The target is an archaeal GxxExxY protein.

Target sequence: MKGIRFSDTDDFNSIHDNINILLLENYHIIVDFIVARLRGSGYDITYKNSSIMGEPRLCKIAFPDAVISINFLVNFTFHNLKRDVTLKFAVEIKSHIKSFGETLRQLQIYRECLENLNSREWRRKTGQQFPFRNIFPVILISPDHRFDGAFISQGFHVLDPDILGISFKEKREKNLDDFQR

Starting minibinder: MRRVLFVIYAFFKRLRALPGTHVTIQVVPDPDVPLTPNSRRIPLDPDGGDTYVILTATPDDDDDPDSPRVRRGFRLFRAIARRLLRAVRRIRRR

In silico complex, binder last:
């Protein structure tokens, strides 16, 4: 028989779910951030497409809130060659960070899995070692900013959910659920 | 787009509670993404957009994929997904 929970954590679960919905709607903002960094690394790339998967299984012990896949061509102009590459990025959403250490351990697991996956993909497709040192495969999205500097120093991208909030301006102008009232 | 996503996500939360299965939600730009019999594809923009939501049920890692528990999860997934598709159609008729 299913249990019904009524607790203080329900507010944080609702916030988490709302950020998830914003992410699923607006993940292209994160893709744009990453693609810009790929181009800034000096590689000639042509963006093809991207997708996001919620509640994926990244590996046996890695269950981030989402994984973004970015597919692009790497152009090797001297040889007139193009190589199709797909890189994966995990997104973890924390409406509230109860424990910095527990969250850090979780993010580190995601990073290890994704560094291995992305390095194998790059090597298989281009024949070269993975070159991107400042493009981290794990993104933390949280309105809880107490630990931002610590996460950044550990090699994670940290974003505020407001970056996904282009929809708040549209919703405010139209009023939420505009046809219901 | 936002209203359809809210409805899909609400159903997705119910689908995550199903026995014996793990359900994922995917947003993809390409209608040619391969589907399994336990996948459902929902257009997000019917006016010619190329964005789709795909819901996919797979056996839970802890279960035998042929177990009665997994079979029940797939049956429930298909039933709930039918209700979701009807709900999405109702939103779009407006």
């Amino acid at each position: 028989m299913k249990g019904i929970r009524f607790s203080d954590t329900d507010d944080f679960n609702s916030i988490h779910d709302n950020i998830n919905i914003l992410l699923l709607e607006n993940y292209h903002i994160i893709v744009d951030f990453i693609v810009a960094r790929l181009r800034g690394s000096g590689y000639d790339i042509t963006y093809k497409n991207s997708s996001i998967m919620g509640e994926p299984r990244l590996c046996k012990i890695a269950f981030p809130d989402a994984v973004i896949s970015i597919n692009f061509l790497v152009n090797f102009t001297f040889h007139n060659l193009k190589r199709d590459v797909t890189l994966k990025f995990a997104v973890e959403i924390k409406s509230h960070i109860k424990s910095f250490g527990e969250t850090l351990r979780q993010l580190q697991i995601y990073r290890e899995c994704l560094e291995n996956l992305n390095s194998r993909e790059w090597r298989r497709k281009t024949g070269q070692q993975f070159p991107f040192r400042n493009i981290f495969p794990v993104i933390l999205i949280s309105p809880d900013h107490r630990f931002d500097g610590a996460f950044i120093s550990q090699g994670f991208h940290v974003l505020d959910p407001d970056i996904l909030g282009i929809s708040f301006k549209e919703k405010r102008e139209k009023n939420l659920d505009d046809f219901q009232r | 787009m936002r209203r359809v996503l809210f409805v899909i996500y609400a159903f997705f939360k119910r689908l995550r509670a199903l026995p014996g299965t793990h359900v994922t939600i995917q947003v993809v730009p390409d209608p040619d993404v391969p589907l399994t019999p336990n996948s459902r594809r929902i257009p997000l923009d019917p006016d010619g957009g190329d964005t789709y939501v795909i819901l996919t049920a797979t056996p839970d890692d802890d279960d035998d994929p042929d177990s009665p528990r997994v079979r029940r999860g797939f049956r429930l997934f298909r039933a709930i997904a039918r209700r979701l598709l009807r709900a999405v159609r109702r939103i779009r008729r407006r």

All structures and binding effects here are model predictions, so experiments might show something different.

Round 1 makes R16K and D62G. Binder R16, on the first helix, forms a salt bridge with target E55, while loop residue D62 has no steady contact. The pair is predicted to bind more tightly than the start and becomes the current lead. Lysine keeps the bridge and glycine adds no contact, so the contacts don't explain the gain.

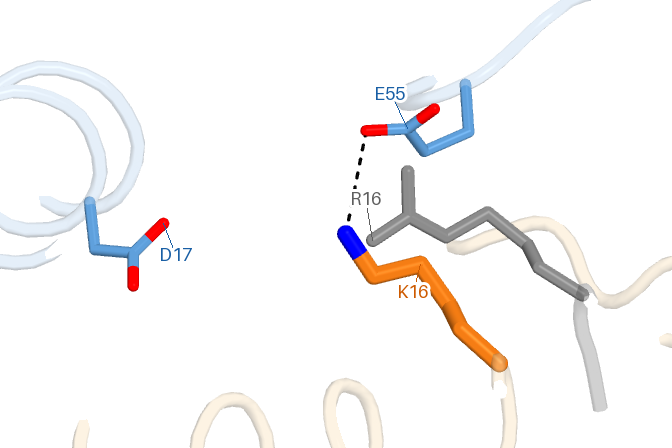
R16K near target D17 and E55, with the old side chain gray, the new one orange and target residues blue. Dashes in these pictures mark polar contacts in a single prediction; a bond that most other predictions lack is treated as absent in the text.

Round 2 combines Y9R, K16E and Q26E. Binder Y9 lies against the target helix at D17, N20, I21 and L24, K16 pairs with target E55, and Q26 rests on target M53. The model makes this a far poorer binder than the current lead, with no reliable placement. Losing the aromatic ring and reversing a charge are both plausible causes.

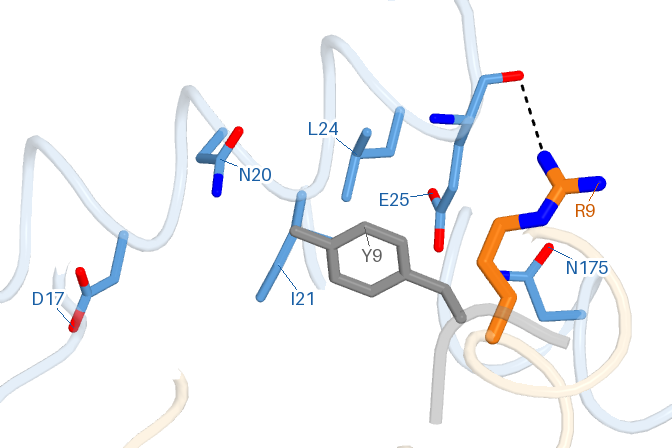
Y9R with target D17, N20, I21, L24, E25 and N175.

Round 3 tries D32N, at a binder loop position with no lasting target contact. Predicted binding holds steady, and the change is not kept. Asparagine finds no partner either, though binder H22 loses a hydrogen bond to target R57.

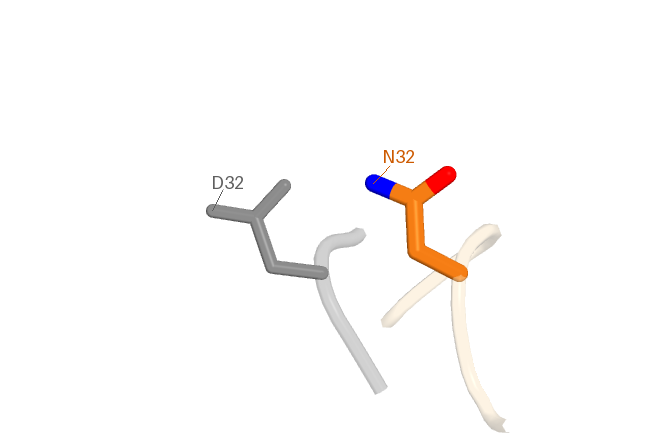
D32N, with no target residue near enough to draw.

Round 4 brings H22T, I25L and D60N. On the binder's first strand, H22 hydrogen-bonds to target E55 and R57, and I25 touches target L24 and G54. Binder D60 pairs with target R57. The complex is predicted to be looser than the current lead's. Positions 22 and 60 disengage, while leucine keeps the backbone bond to target G54 but stops packing against it. Any of these losses could contribute.

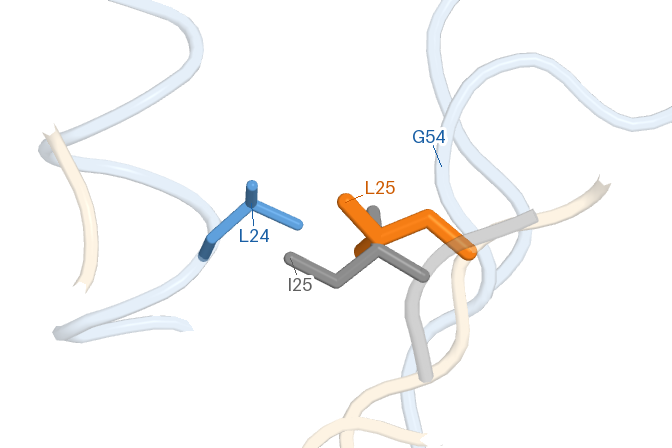
I25L beside target L24 and G54.

Round 5 makes R3K, V23T and I25A. Binder R3 has no steady partner, V23 grazes target E55, and I25 sits against target L24 and G54. This is expected to be a far poorer binder than the current lead. No convincing complex emerges, perhaps because less hydrophobic bulk leaves the strand poorly anchored.

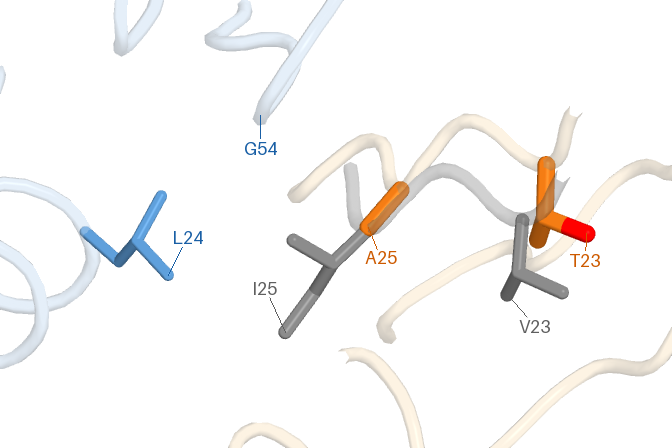
I25A and V23T with target L24 and G54.

Round 6 tries K13L, H22Q and I91V. Binder K13 forms a salt bridge with target D17, H22 engages target E55 and R57, and I91 lies outside the interface. Computed binding deteriorates against the current lead. Leucine reaches target F12, but glutamine only brushes target R57, which also loses its bridge to binder D60. The new packing apparently cannot repay the lost polar contacts.

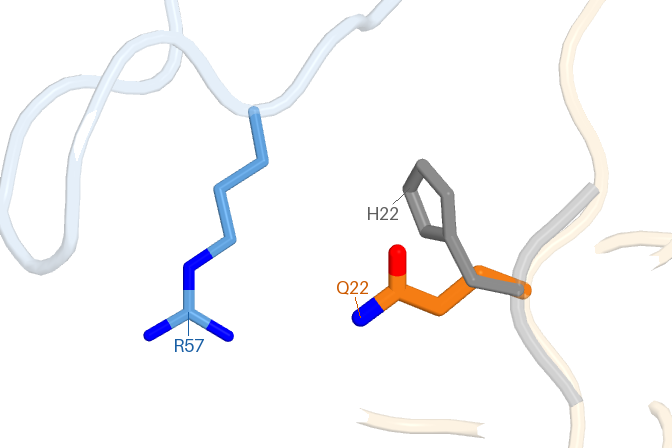
H22Q near target R57, with the old binder overlaid on the new pose.

Round 7 combines K13A, I25V and P29G. Binder K13 and I25 hold target D17 and L24/G54 respectively, while P29 skims the target around S50. The prediction is for much looser binding than the current lead's. The model cannot dock the variant confidently, possibly because three side chains are trimmed at once.

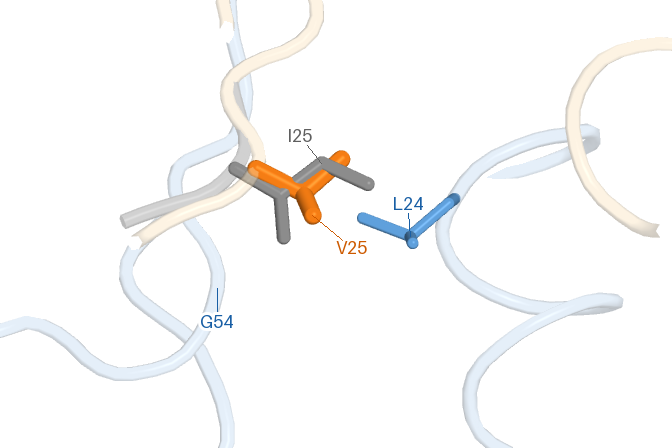
I25V near target L24 and G54, with the variant overlaid on the earlier pose.

Round 8 makes K16E alone, replacing the lysine paired with target E55. It is predicted to be a far poorer binder than the current lead. Two carboxylates now sit close together, so repulsion in place of a salt bridge is the likely cause, consistent with both arginine and lysine being tolerated.

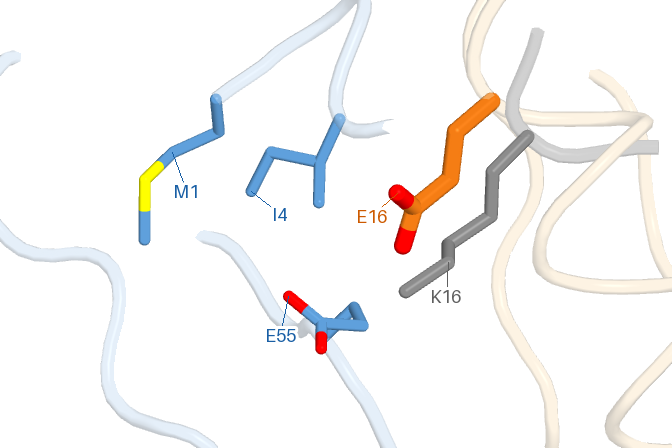
K16E with target M1, I4 and E55.

Round 9 brings R2K, K13I and V27F. Binder R2 and K13 pair with target E25 and D17, and V27 nestles among target L24, Y27 and I52, bonding to the I52 backbone. Modelled binding deteriorates sharply. No dependable pose remains. Phenylalanine may be too large for valine's niche, though its effect isn't isolated.

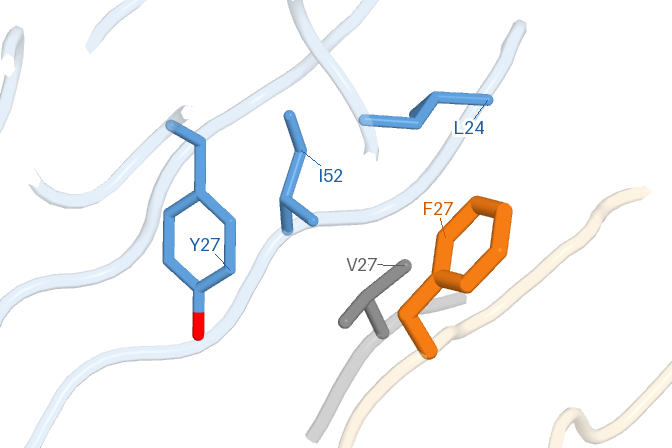
V27F among target L24, Y27 and I52.

Round 10 makes V28T, P29D and D60N. Binder V28 rests on target S51, P29 makes only glancing contacts nearby, and D60 bridges to target R57. The variant is predicted to bind more tightly and becomes the current lead.

The pose shifts. Threonine hydrogen-bonds to the target S50 backbone, and aspartate bonds to target H28, Y47 and S50. Proline has no backbone NH, so replacing it plausibly lets the strand pairing extend. Binder Q26 and D30 also gain contacts with target S51 and N49. Together these seem to outweigh losing the D60 bridge and the bond from binder H22 to target E55.

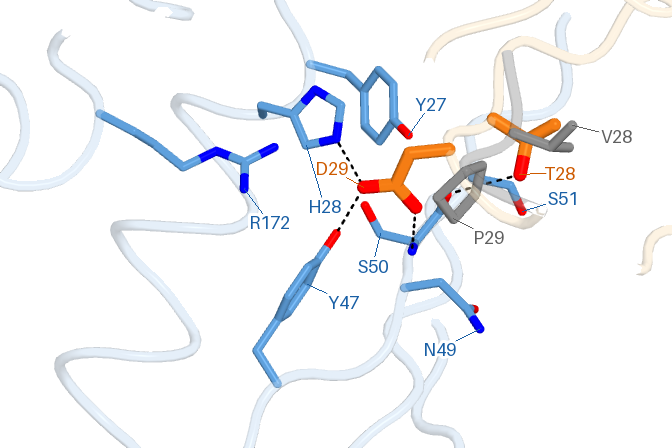
P29D and V28T with target Y27, H28, Y47, N49, S50 and S51.

Round 11 tries V7I, Q26L and D29E. Binder V7 has no steady contact, Q26 hydrogen-bonds to target S51, and D29 engages target H28, Y47, N49 and S50. The model rates this a far poorer binder than the current lead. The pose moves, leucine cannot make glutamine's hydrogen bond, and glutamate lets go of target H28 and N49. Binder T28 also loses its bond to target S50, suggesting that this polar network needs precise geometry.

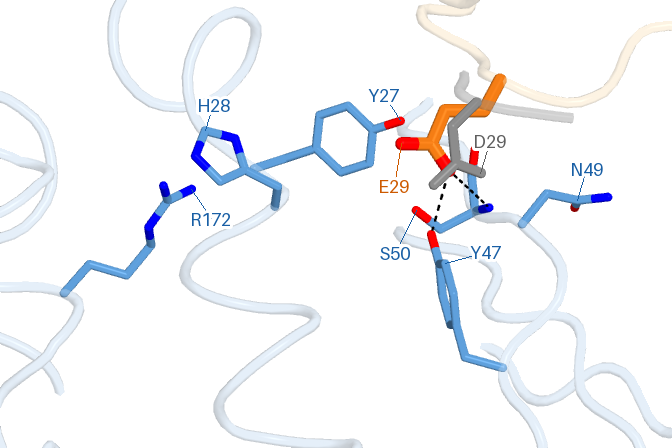
D29E with target Y27, H28, Y47, N49 and S50.

Round 12 combines D29R, in that same network, with I80L and R83I, both away from the target on the binder's second helix. Predicted binding deteriorates against the current lead. Arginine merely leans on target H28, and the loss of aspartate's hydrogen bonds is the likeliest explanation.

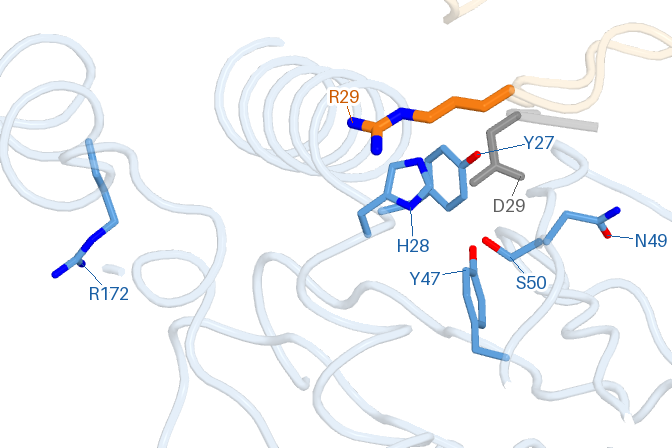
D29R with target Y27, H28, Y47, N49 and S50.

Round 13 makes V7I, R14A and I25A. Binder V7 lacks a partner, R14 touches target R5, and I25 lies against target G54. Binding is computed to be much looser than the current lead's. The backbone bond to target G54 survives, but both alanines give up packing, the pose shifts, and binder Y9 leaves target L24. Isoleucine's bulk may help seat the binder, although position 25 is never changed alone.

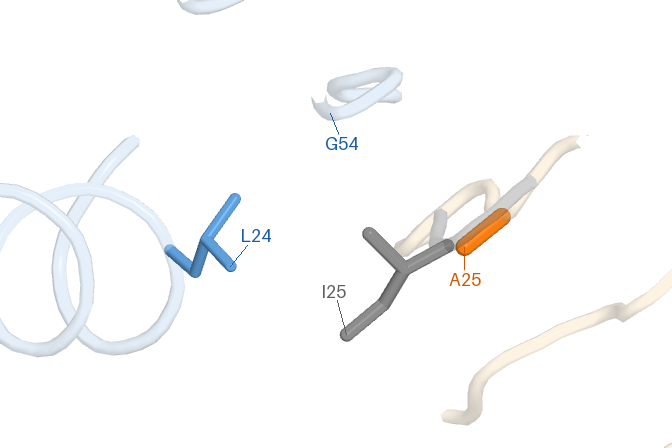
I25A beside target L24 and G54.

Round 14 tries R2N, where the arginine now only grazes target E25. This is predicted to be a better binder and becomes the current lead. Asparagine packs against target E25 and hydrogen-bonds to it through its own backbone, while binder M1 settles onto target I21 and L22. The shorter side chain probably lets the N-terminus lie closer to the target helix.

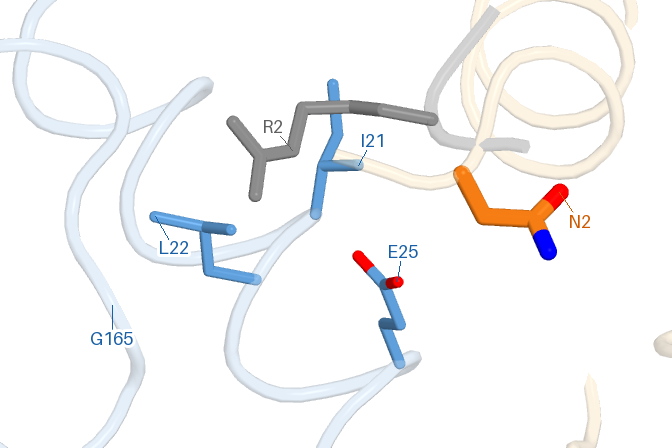
R2N with target I21, L22, E25 and G165.

Round 15 makes M1A, shortening the methionine on target I21 and L22. Computed binding holds steady, and the current lead stays. Alanine only brushes target E25 and F168, so methionine's packing seems dispensable.

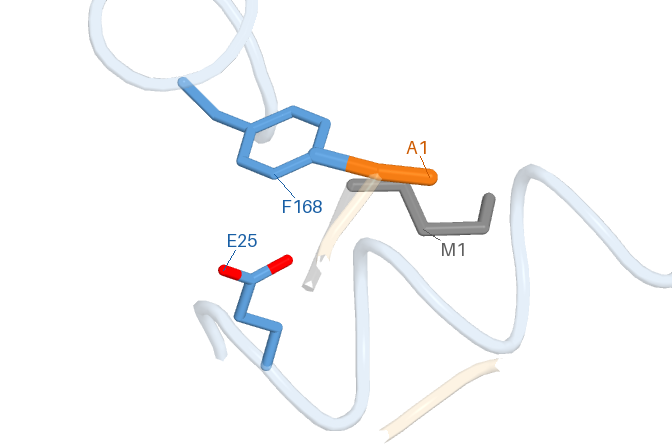
M1A near target E25 and F168, with the old binder overlaid on the new pose.

Round 16 tries F6I, at a binder helix position touching target F12 and I21. The prediction is essentially indistinguishable from the current lead's, and phenylalanine stays. Isoleucine retains only the contact with target I21, which apparently suffices.

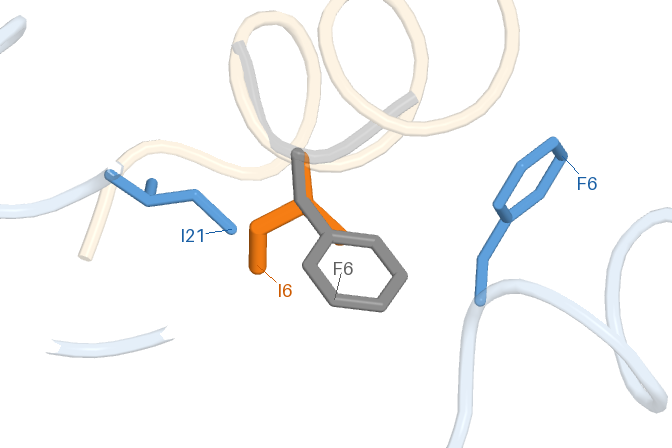
F6I near the target's own F6 and I21, with the old binder overlaid on the new pose.

Round 17 pairs Y9M with K16Y. Binder Y9 spans target D17, N20, I21 and L24, and K16 bridges to target E55. The result is a poorer predicted binder than the current lead. In a shifted pose, methionine reaches only target I21 and the new tyrosine finds no steady partner. Both reduced packing and the missing charge could matter.

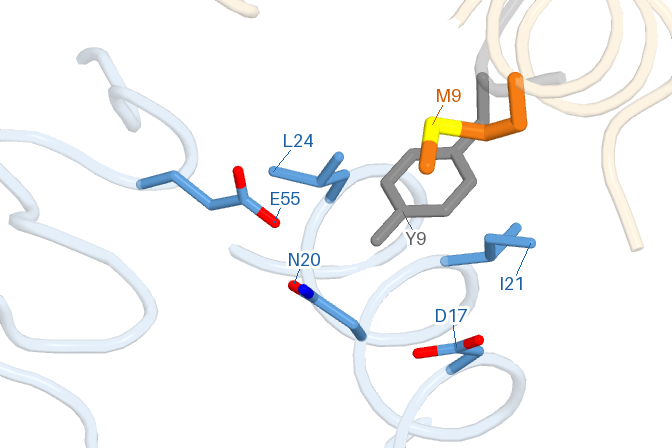
Y9M with target D17, N20, I21, L24 and E55.

Round 18 brings M1L, T28H and D29M. Binder M1 covers target I21 and L22, while T28 and D29 hydrogen-bond to target S50. Predicted binding deteriorates steeply against the current lead. Leucine preserves methionine's contacts, but positions 28 and 29 lose their hydrogen bonds, and binder N2 releases target E25. The damage probably comes from these polar losses.

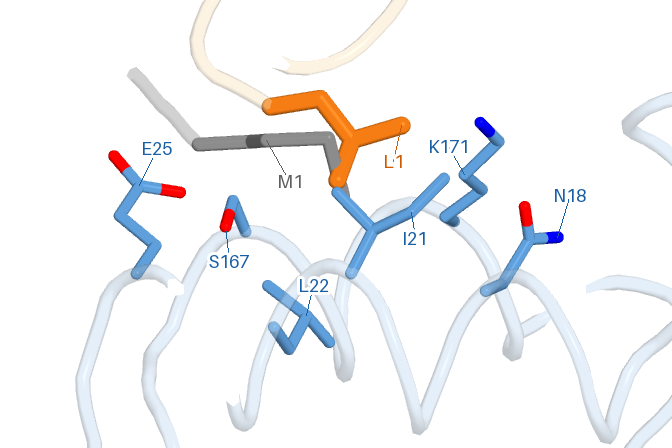
M1L with target N18, I21, L22, E25, S167 and K171.

The best design is the one from round 14, carrying R2N, R16K, V28T, P29D, D60N and D62G, and it is predicted to bind far better than the start.

Final sequence: MNRVLFVIYAFFKRLKALPGTHVTIQVTDDPDVPLTPNSRRIPLDPDGGDTYVILTATPNDGDDPDSPRVRRGFRLFRAIARRLLRAVRRIRRR

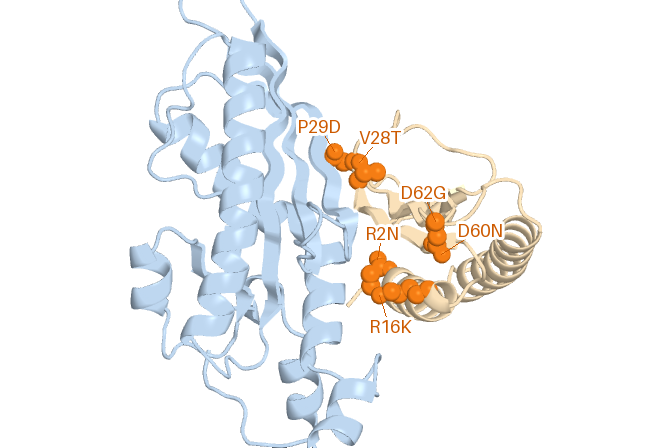
The final complex, with the target pale blue, the binder pale orange and side chains that differ from the start as orange spheres.

The predictions favor a binder that lays a helix against target I21, L24 and E25 and pairs a strand with target S50 through G54. On the binder's helix, that means hydrophobic L5, phenylalanine or isoleucine at 6, probably a broad aromatic at 9, and a positive charge at 16 facing target E55. Just ahead of that helix, asparagine is preferred to arginine at 2, while position 1 tolerates alanine.

Along the binder's strand, the predictions favor isoleucine at 25 and valine at 27 for packing, with Q26, T28 and a short aspartate at 29 supplying hydrogen bonds around target Y47, S50 and S51. The clearest thing to avoid is a negative charge at binder position 16. Shrinking 25, enlarging 27, removing the ring at 9 and lengthening 29 also look unfavorable, though that evidence comes only from combined changes.